# Fitting a nanobody to a Psychrobacter surface-adhesin E family protein

This site mixes exposed nonpolar side chains with charged and polar groups. Covering the first kind releases ordered water, but covering the second costs energy unless the binder supplies a suitable partner. The target is a surface-adhesin E family protein from Psychrobacter, possibly a single domain of it, and the binder is a nanobody.

Target: MKKLAILAVAGLMSVTASAKNWALISQTSKADFYIDLDSIDFSGRYPQAFIKYAYNQVRMPAADGIKFNEAVVLHQFDCKSRPMRLKSLSVLYKLNGVVAYHVSSPDDWIIYYLGTASEDITKFICSY

Starting nanobody: QVQLQESGGGLVQAGGSLRLSCAASGSTSRIINIDWDRQAPGKQRELVATILKNGITRYADSVKGRFTISRDNAKNTVYLQMNSLKPEDTAVYYCNAYSISDSGRVVRYWGQGTQVTVSS

Co-folded model of the target and the binder:
């Protein structure tokens, strides 16, 4: 009994916290997709997390011509709807690490497309 | 709460192989991913390999092609198969996991570590 209690208490470990929490969760020929593991949050009505879209080429949004090769998106997920859906609460666009543009207004809910990164991301979060 | 226990470390000659095990217990259904990290004397801890719940794996460049991370969900155990070992692989190897807590927030749990020593 005391040995097991000592082992359980001794199981606490003092380690330097990791400074980087981006985990690769999907890849396409055009981009890598990462999730910020520390941002995952199931406490509200809809789970949410930051997703980083890291494009292999510079891209332009159709409407405003702003160039970017990275987008950090705060997504919410509706895991109970069928089909499942996601939306963007905000998007931070970057070009070579420098903030280029920020969208702070939420989009509408969308259904992910089969065989795309949005399917991988949505199914990952909604598997819990 | 998640508890992690490493095993399988030891002394091996260069070119040899070892398989590390990381046994998870507690609230294992809430685990998002399990990583293997290592820390050599006098060096910073570095990520070696990761496996996500959906099966996606990633490796540090220094071990790619030599190490394989895998999972046995029935045993709640993650393995690190280490082949073609080199003296620079000598380190304490730690498994760690991100898991969703009761509050809905993510918490990281660490094992105690297992020593791997590769003799030349």

All structures and binding outcomes here come from computation, not experiment. Numbering is sequential along each chain, not by an antibody scheme. Each variant makes replacements in the baseline, the best nanobody so far, and is compared with it.

## 1. I32V and V106I

Problem: Do I32V and V106I increase binding, decrease it or leave it unchanged?

Solution: Predicted binding decreases. In the baseline, CDR1's Ile32 rests against target Ile40, Phe124 and Tyr128, and CDR3's Val106 against target Leu37 and Ile40. The variant has no reliable pose. Both replacements stay nonpolar, so size may matter, but neither can be blamed alone.

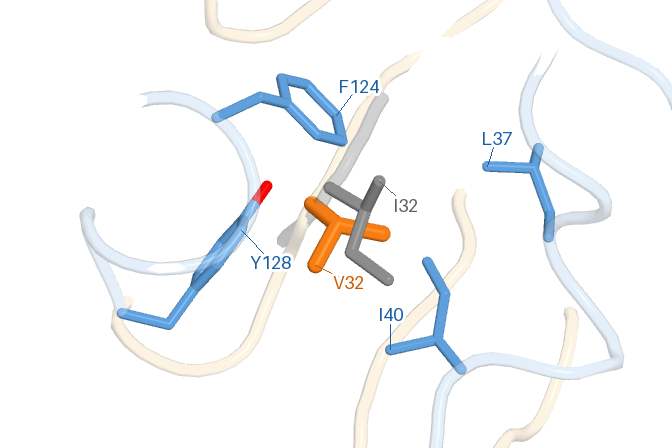
I32V on the earlier pose near target Leu37, Ile40, Phe124 and Tyr128, with the old side chain gray, the new one orange and target residues blue. Throughout, dashed lines are the polar contacts of just the one model drawn; a bond that most other predictions lack is treated as absent in the text.

## 2. I31F

Problem: True or false: with I31F, the nanobody binds less well than the baseline.

Solution: True, as modelled. Ile31 in CDR1 only grazes target Tyr128, yet the phenylalanine variant cannot be placed with confidence. So marginal a contact does not explain the loss.

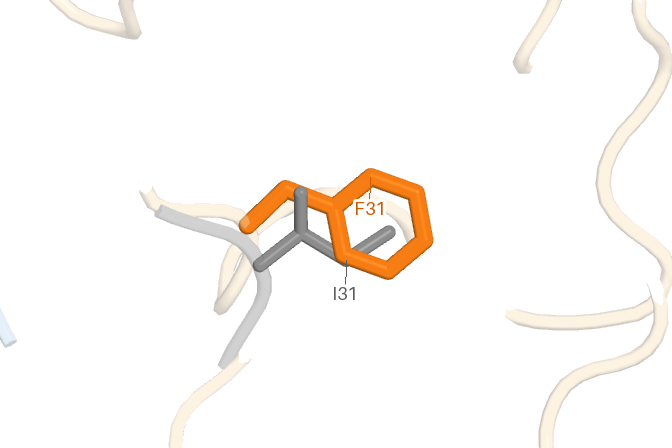
I31F, with no target residue near enough to draw.

## 3. I100Q and R108N

Problem: Would you expect I100Q and R108N to destabilise the complex?

Solution: Yes, it is predicted to be less stable. In CDR3, Ile100 lies against target Phe42 and Tyr128, while Arg108 brushes target Asn21. No dependable pose remains. A polar amide may suit those rings poorly, though R108N could contribute.

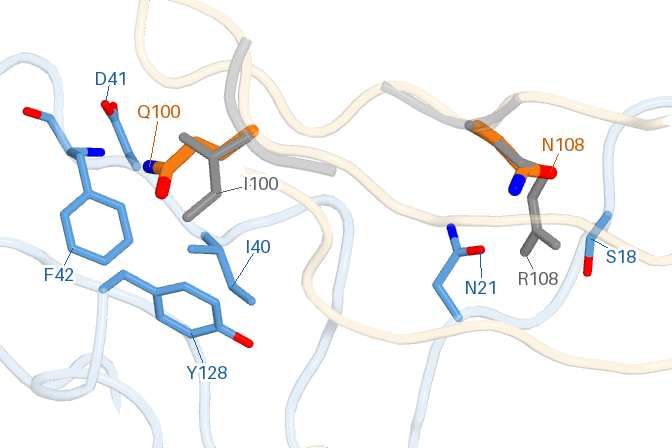
I100Q and R108N on the earlier pose, with target Asn21, Phe42 and Tyr128.

## 4. S29M and L52K

Problem: What verdict would you give S29M and L52K?

Solution: Unfavourable; computed binding falls. CDR1's Ser29 hardly reaches target Tyr128, whereas CDR2's Leu52 contacts target Ile25 and Phe124. The new pose is uncertain. Placing lysine's charge on that greasy surface is the likelier cause.

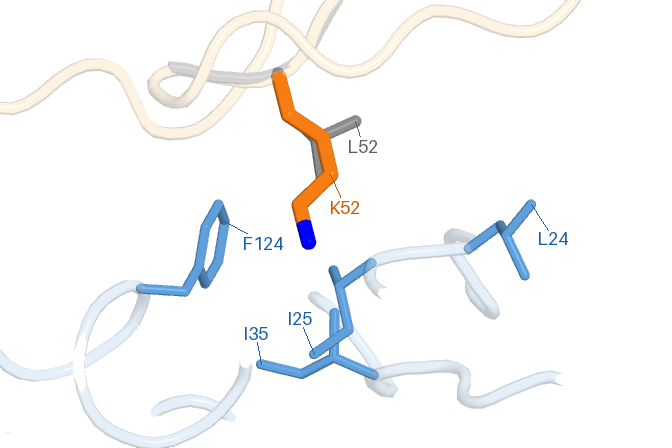
L52K on the earlier pose, beside target Ile25 and Phe124.

## 5. S29K and Y98R

Problem: How would you classify the effect of S29K and Y98R on binding?

Solution: Predicted binding increases greatly, and this becomes the baseline. CDR3's Tyr98 hydrogen-bonds to target Asn21 and Asp38 and touches Leu37. Arg98 instead forms a salt bridge with Asp38 while lying against both it and Leu37, which binder Leu52 now also reaches. Lys29, like serine, only skims target Tyr128. The charge pair plausibly drives the gain, although it is not tested alone.

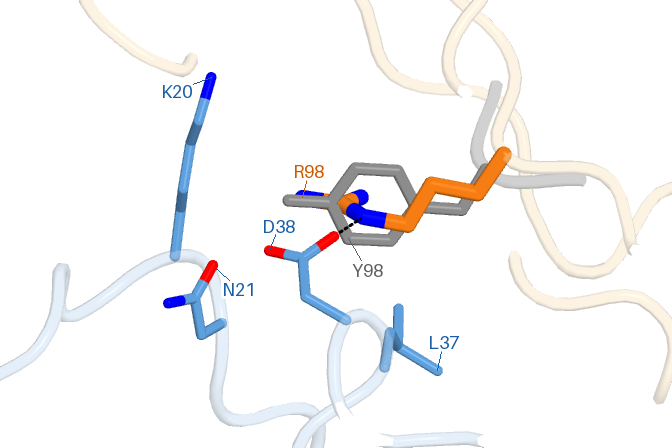
Y98R with target Asn21, Leu37 and Asp38.

## 6. R30Y and I31D

Problem: True or false: R30Y and I31D weaken binding.

Solution: True; modelled binding is far weaker. Both CDR1 residues touch target Tyr128 only lightly, and the variant has no trustworthy pose. The loop becomes more negative, but the contacts leave the cause open.

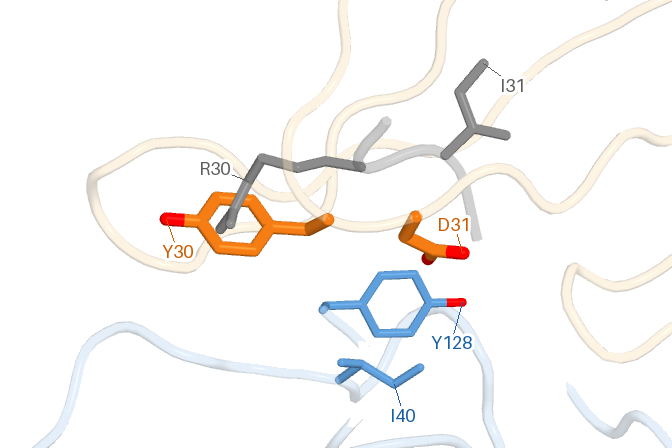
R30Y and I31D on the earlier pose, with target Ile40 and Tyr128.

## 7. I32R and G104E

Problem: Should I32R and G104E destabilise the complex?

Solution: Yes, severely, by prediction. Ile32 sits against target Ile40, Phe124 and Tyr128, and CDR3's Gly104 makes a backbone-to-backbone hydrogen bond with target Phe42. The variant finds no convincing placement. Arginine probably fits the nonpolar cluster badly, and glutamate might be repelled by target Asp41.

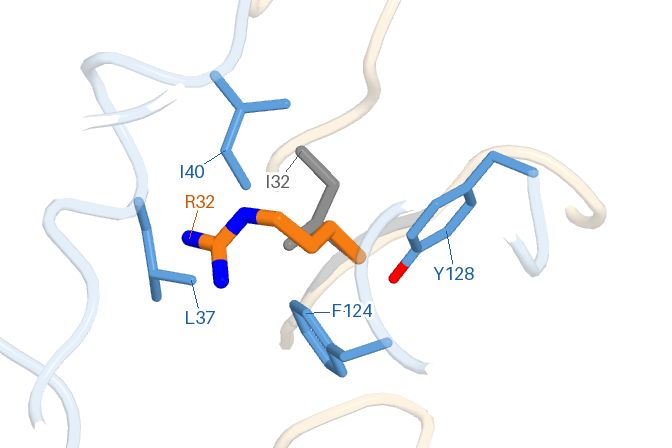
I32R on the earlier pose, among target Ile40, Phe124 and Tyr128.

## 8. R98P and R105N

Problem: What is your verdict on R98P and R105N?

Solution: Strongly unfavourable; expected binding drops sharply. Arg98 holds the salt bridge to target Asp38, while CDR3's Arg105 only brushes target Asp41 and Ser43 in this baseline. No reliable pose emerges. Two positive charges vanish near acidic residues, and proline may also distort the backbone.

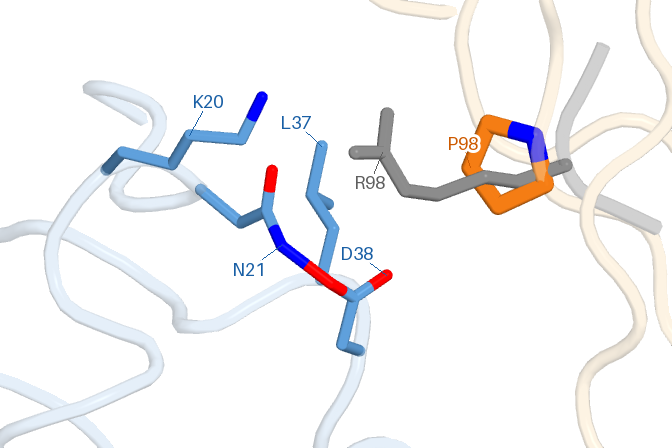
R98P with target Leu37 and Asp38.

## 9. R30V and L52W

Problem: Does binding rise, fall or hold with R30V and L52W?

Solution: It falls steeply in the prediction. Leu52 meets target Ala23, Leu37 and Phe124; Trp52 loses Leu37, and binder Ile56 loses target Ile25. Val30 gives up arginine's faint touch on target Tyr128. Tryptophan may be too bulky here, although R30V could share the blame.

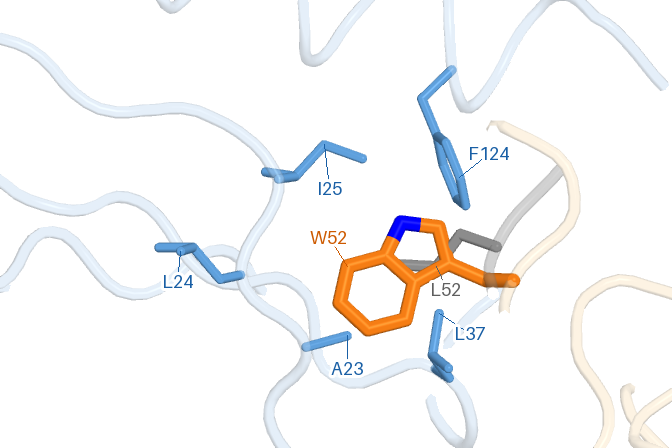
L52W with target Ala23, Ile25, Leu37 and Phe124.

## 10. R58N

Problem: True or false: R58N leaves the nanobody binding less well.

Solution: False; it is predicted to bind better and is carried forward. CDR2's Arg58 hydrogen-bonds to the backbone of target Trp22. Asn58 bonds to the backbone of target Leu24 instead and nestles against Ala23 and Leu24. A short amide seems to suit this strand, even though binder Ile32 loses target Ile40 and Phe124, and binder Leu52 loses Ala23.

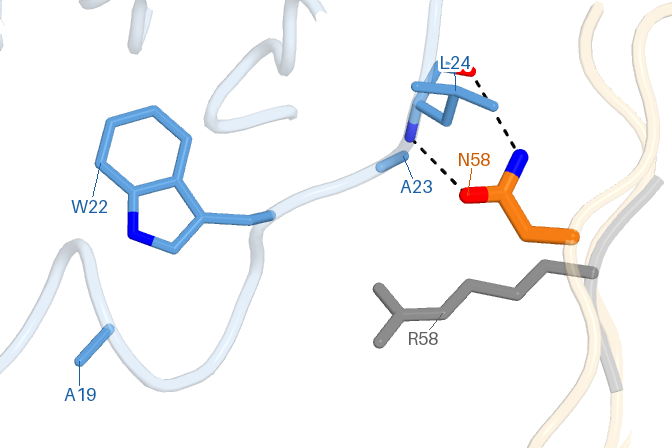
R58N with target Trp22, Ala23 and Leu24.

## 11. I31F and S99H

Problem: Would you expect I31F and S99H to destabilise the complex?

Solution: No, it is predicted to be more stable, and both replacements join the baseline. Ile31 has no consistent contact, but Phe31's backbone hydrogen-bonds to target Tyr128. Neither serine nor histidine at CDR3 position 99 steadily touches the target. Binder Ile32 regains target Ile40, and binder Lys53 gains hydrogen bonds to target Tyr128 and the Phe124 backbone. Arg98 loses its snug fit against target Asp38 but keeps the salt bridge. Since I31F alone does worse in variant 2, the gain may depend on His99 or the intervening replacements.

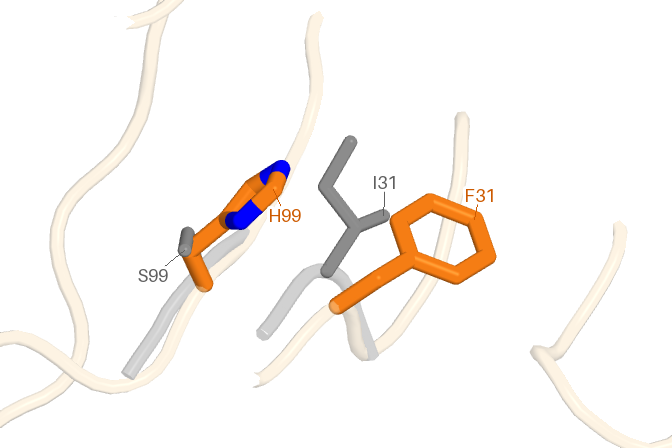
I31F and S99H, with no target residue within drawing range.

## 12. I100M and G104F

Problem: How would you judge I100M and G104F?

Solution: Unfavourable; modelled binding declines. Met100 keeps isoleucine's contacts with target Phe42 and Tyr128 but loses Ile40. Phe104 retains the backbone bond to Phe42, adds one to target Ser43 and leans on both. Binder Ile32 also loses Ile40, and binder Val106 loses target Asp38. The added contacts apparently cannot repay the looser fit around Ile40.

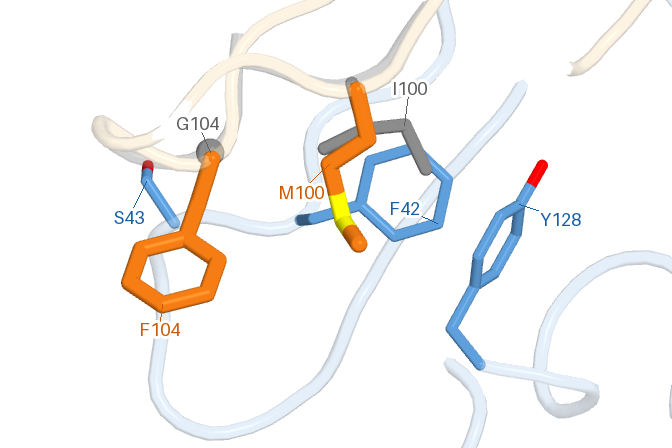
G104F and I100M near target Phe42, Ser43 and Tyr128, with the old binder laid onto the new pose.

## 13. I32W and L52V

Problem: Is binding increased, decreased or unchanged by I32W and L52V?

Solution: Greatly decreased, as computed. Ile32 contacts target Ile40 and Phe124, and Leu52 contacts target Leu37 and Phe124. With one enlarged and the other shortened, the pose is unresolved. Hydrophobicity without the matching shape appears insufficient.

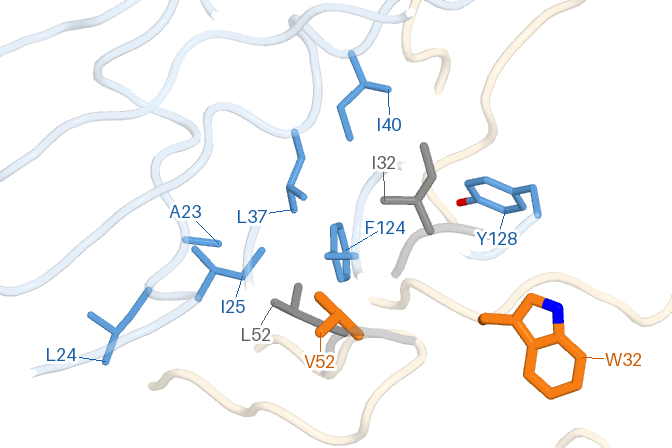
L52V and I32W on the earlier pose, around target Leu37, Ile40 and Phe124.

## 14. R30F and N54L

Problem: True or false: R30F and N54L make a weaker binder.

Solution: True, according to the prediction. Arg30 now lies against target Tyr128, which Phe30 merely skims. In CDR2, Leu54 keeps asparagine's contact with target Phe124 and adds Ser127, while binder Leu52 regains target Ala23. However, binder Lys53 loses its hydrogen bond to Tyr128, and Ile100 loses target Ile40. Those losses may outweigh the gains.

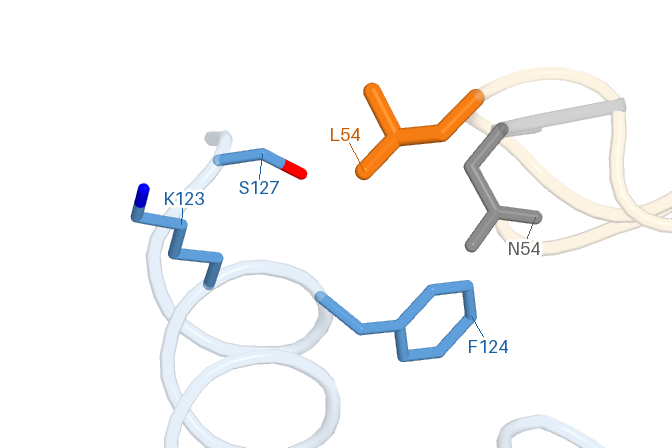
N54L with target Phe124 and Ser127.

## 15. N58Q and R98Y

Problem: Are N58Q and R98Y likely to destabilise the complex?

Solution: Yes, the predicted loss is large. Asn58 grips target Ala23 and Leu24, and Arg98 pairs with target Asp38, but neither Gln58 nor Tyr98 holds a lasting contact. The nanobody shifts: its Ile32 gains target Tyr128, but its Phe31 loses the bond to Tyr128 and its Lys53 lets go of target Phe124. Removing two polar anchors together probably permits the slide.

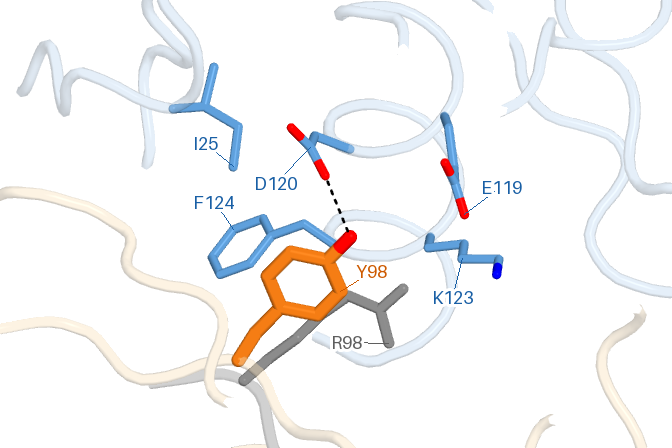
R98Y near target Ile25, Asp120 and Phe124, with the old binder laid onto the new pose.

## 16. I32G

Problem: What verdict does I32G deserve?

Solution: Very unfavourable; predicted binding plunges. Glycine removes the side chain that meets target Ile40 and Phe124, and no credible pose survives. This lone replacement shows that position 32 matters, probably by filling nonpolar space and perhaps by steadying CDR1.

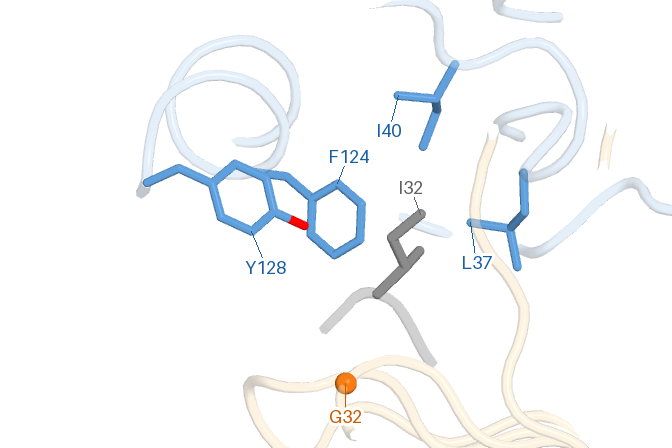
I32G on the earlier pose, facing target Ile40 and Phe124.

## What the target wants

The best design is variant 11, carrying S29K, I31F, R58N, Y98R and S99H. Its interface is confidently modelled, and it is predicted to bind far better than the start.

Final nanobody: QVQLQESGGGLVQAGGSLRLSCAASGSTKRFINIDWDRQAPGKQRELVATILKNGITNYADSVKGRFTISRDNAKNTVYLQMNSLKPEDTAVYYCNARHISDSGRVVRYWGQGTQVTVSS

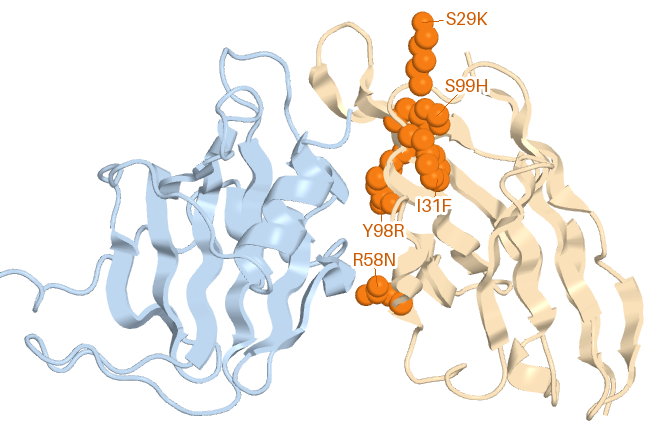
The final complex, with the target pale blue, the binder pale orange and side chains that differ from the start as orange spheres.

The predictions favour medium-sized aliphatic side chains over the target's Leu37, Ile40, Phe42, Phe124 and Tyr128, supplied by binder Ile32, Leu52, Ile100 and Val106. Around these, they favour binder Arg98 paired with target Asp38 and a short amide, Asn58, against the backbone of target Leu24. Binder Lys53 and Arg30 engage target Tyr128, while binder Arg105 pairs with target Asp41 and Gly104 bonds to the Phe42 backbone.

They disfavour charge, extra bulk or shortened side chains at binder positions 32 and 52, losing the positive charge at 98, and adding peripheral contacts at the expense of the central fit. Most of this evidence comes from paired replacements, so the preferences for Ile32 and Asn58, each tested alone, are the firmest.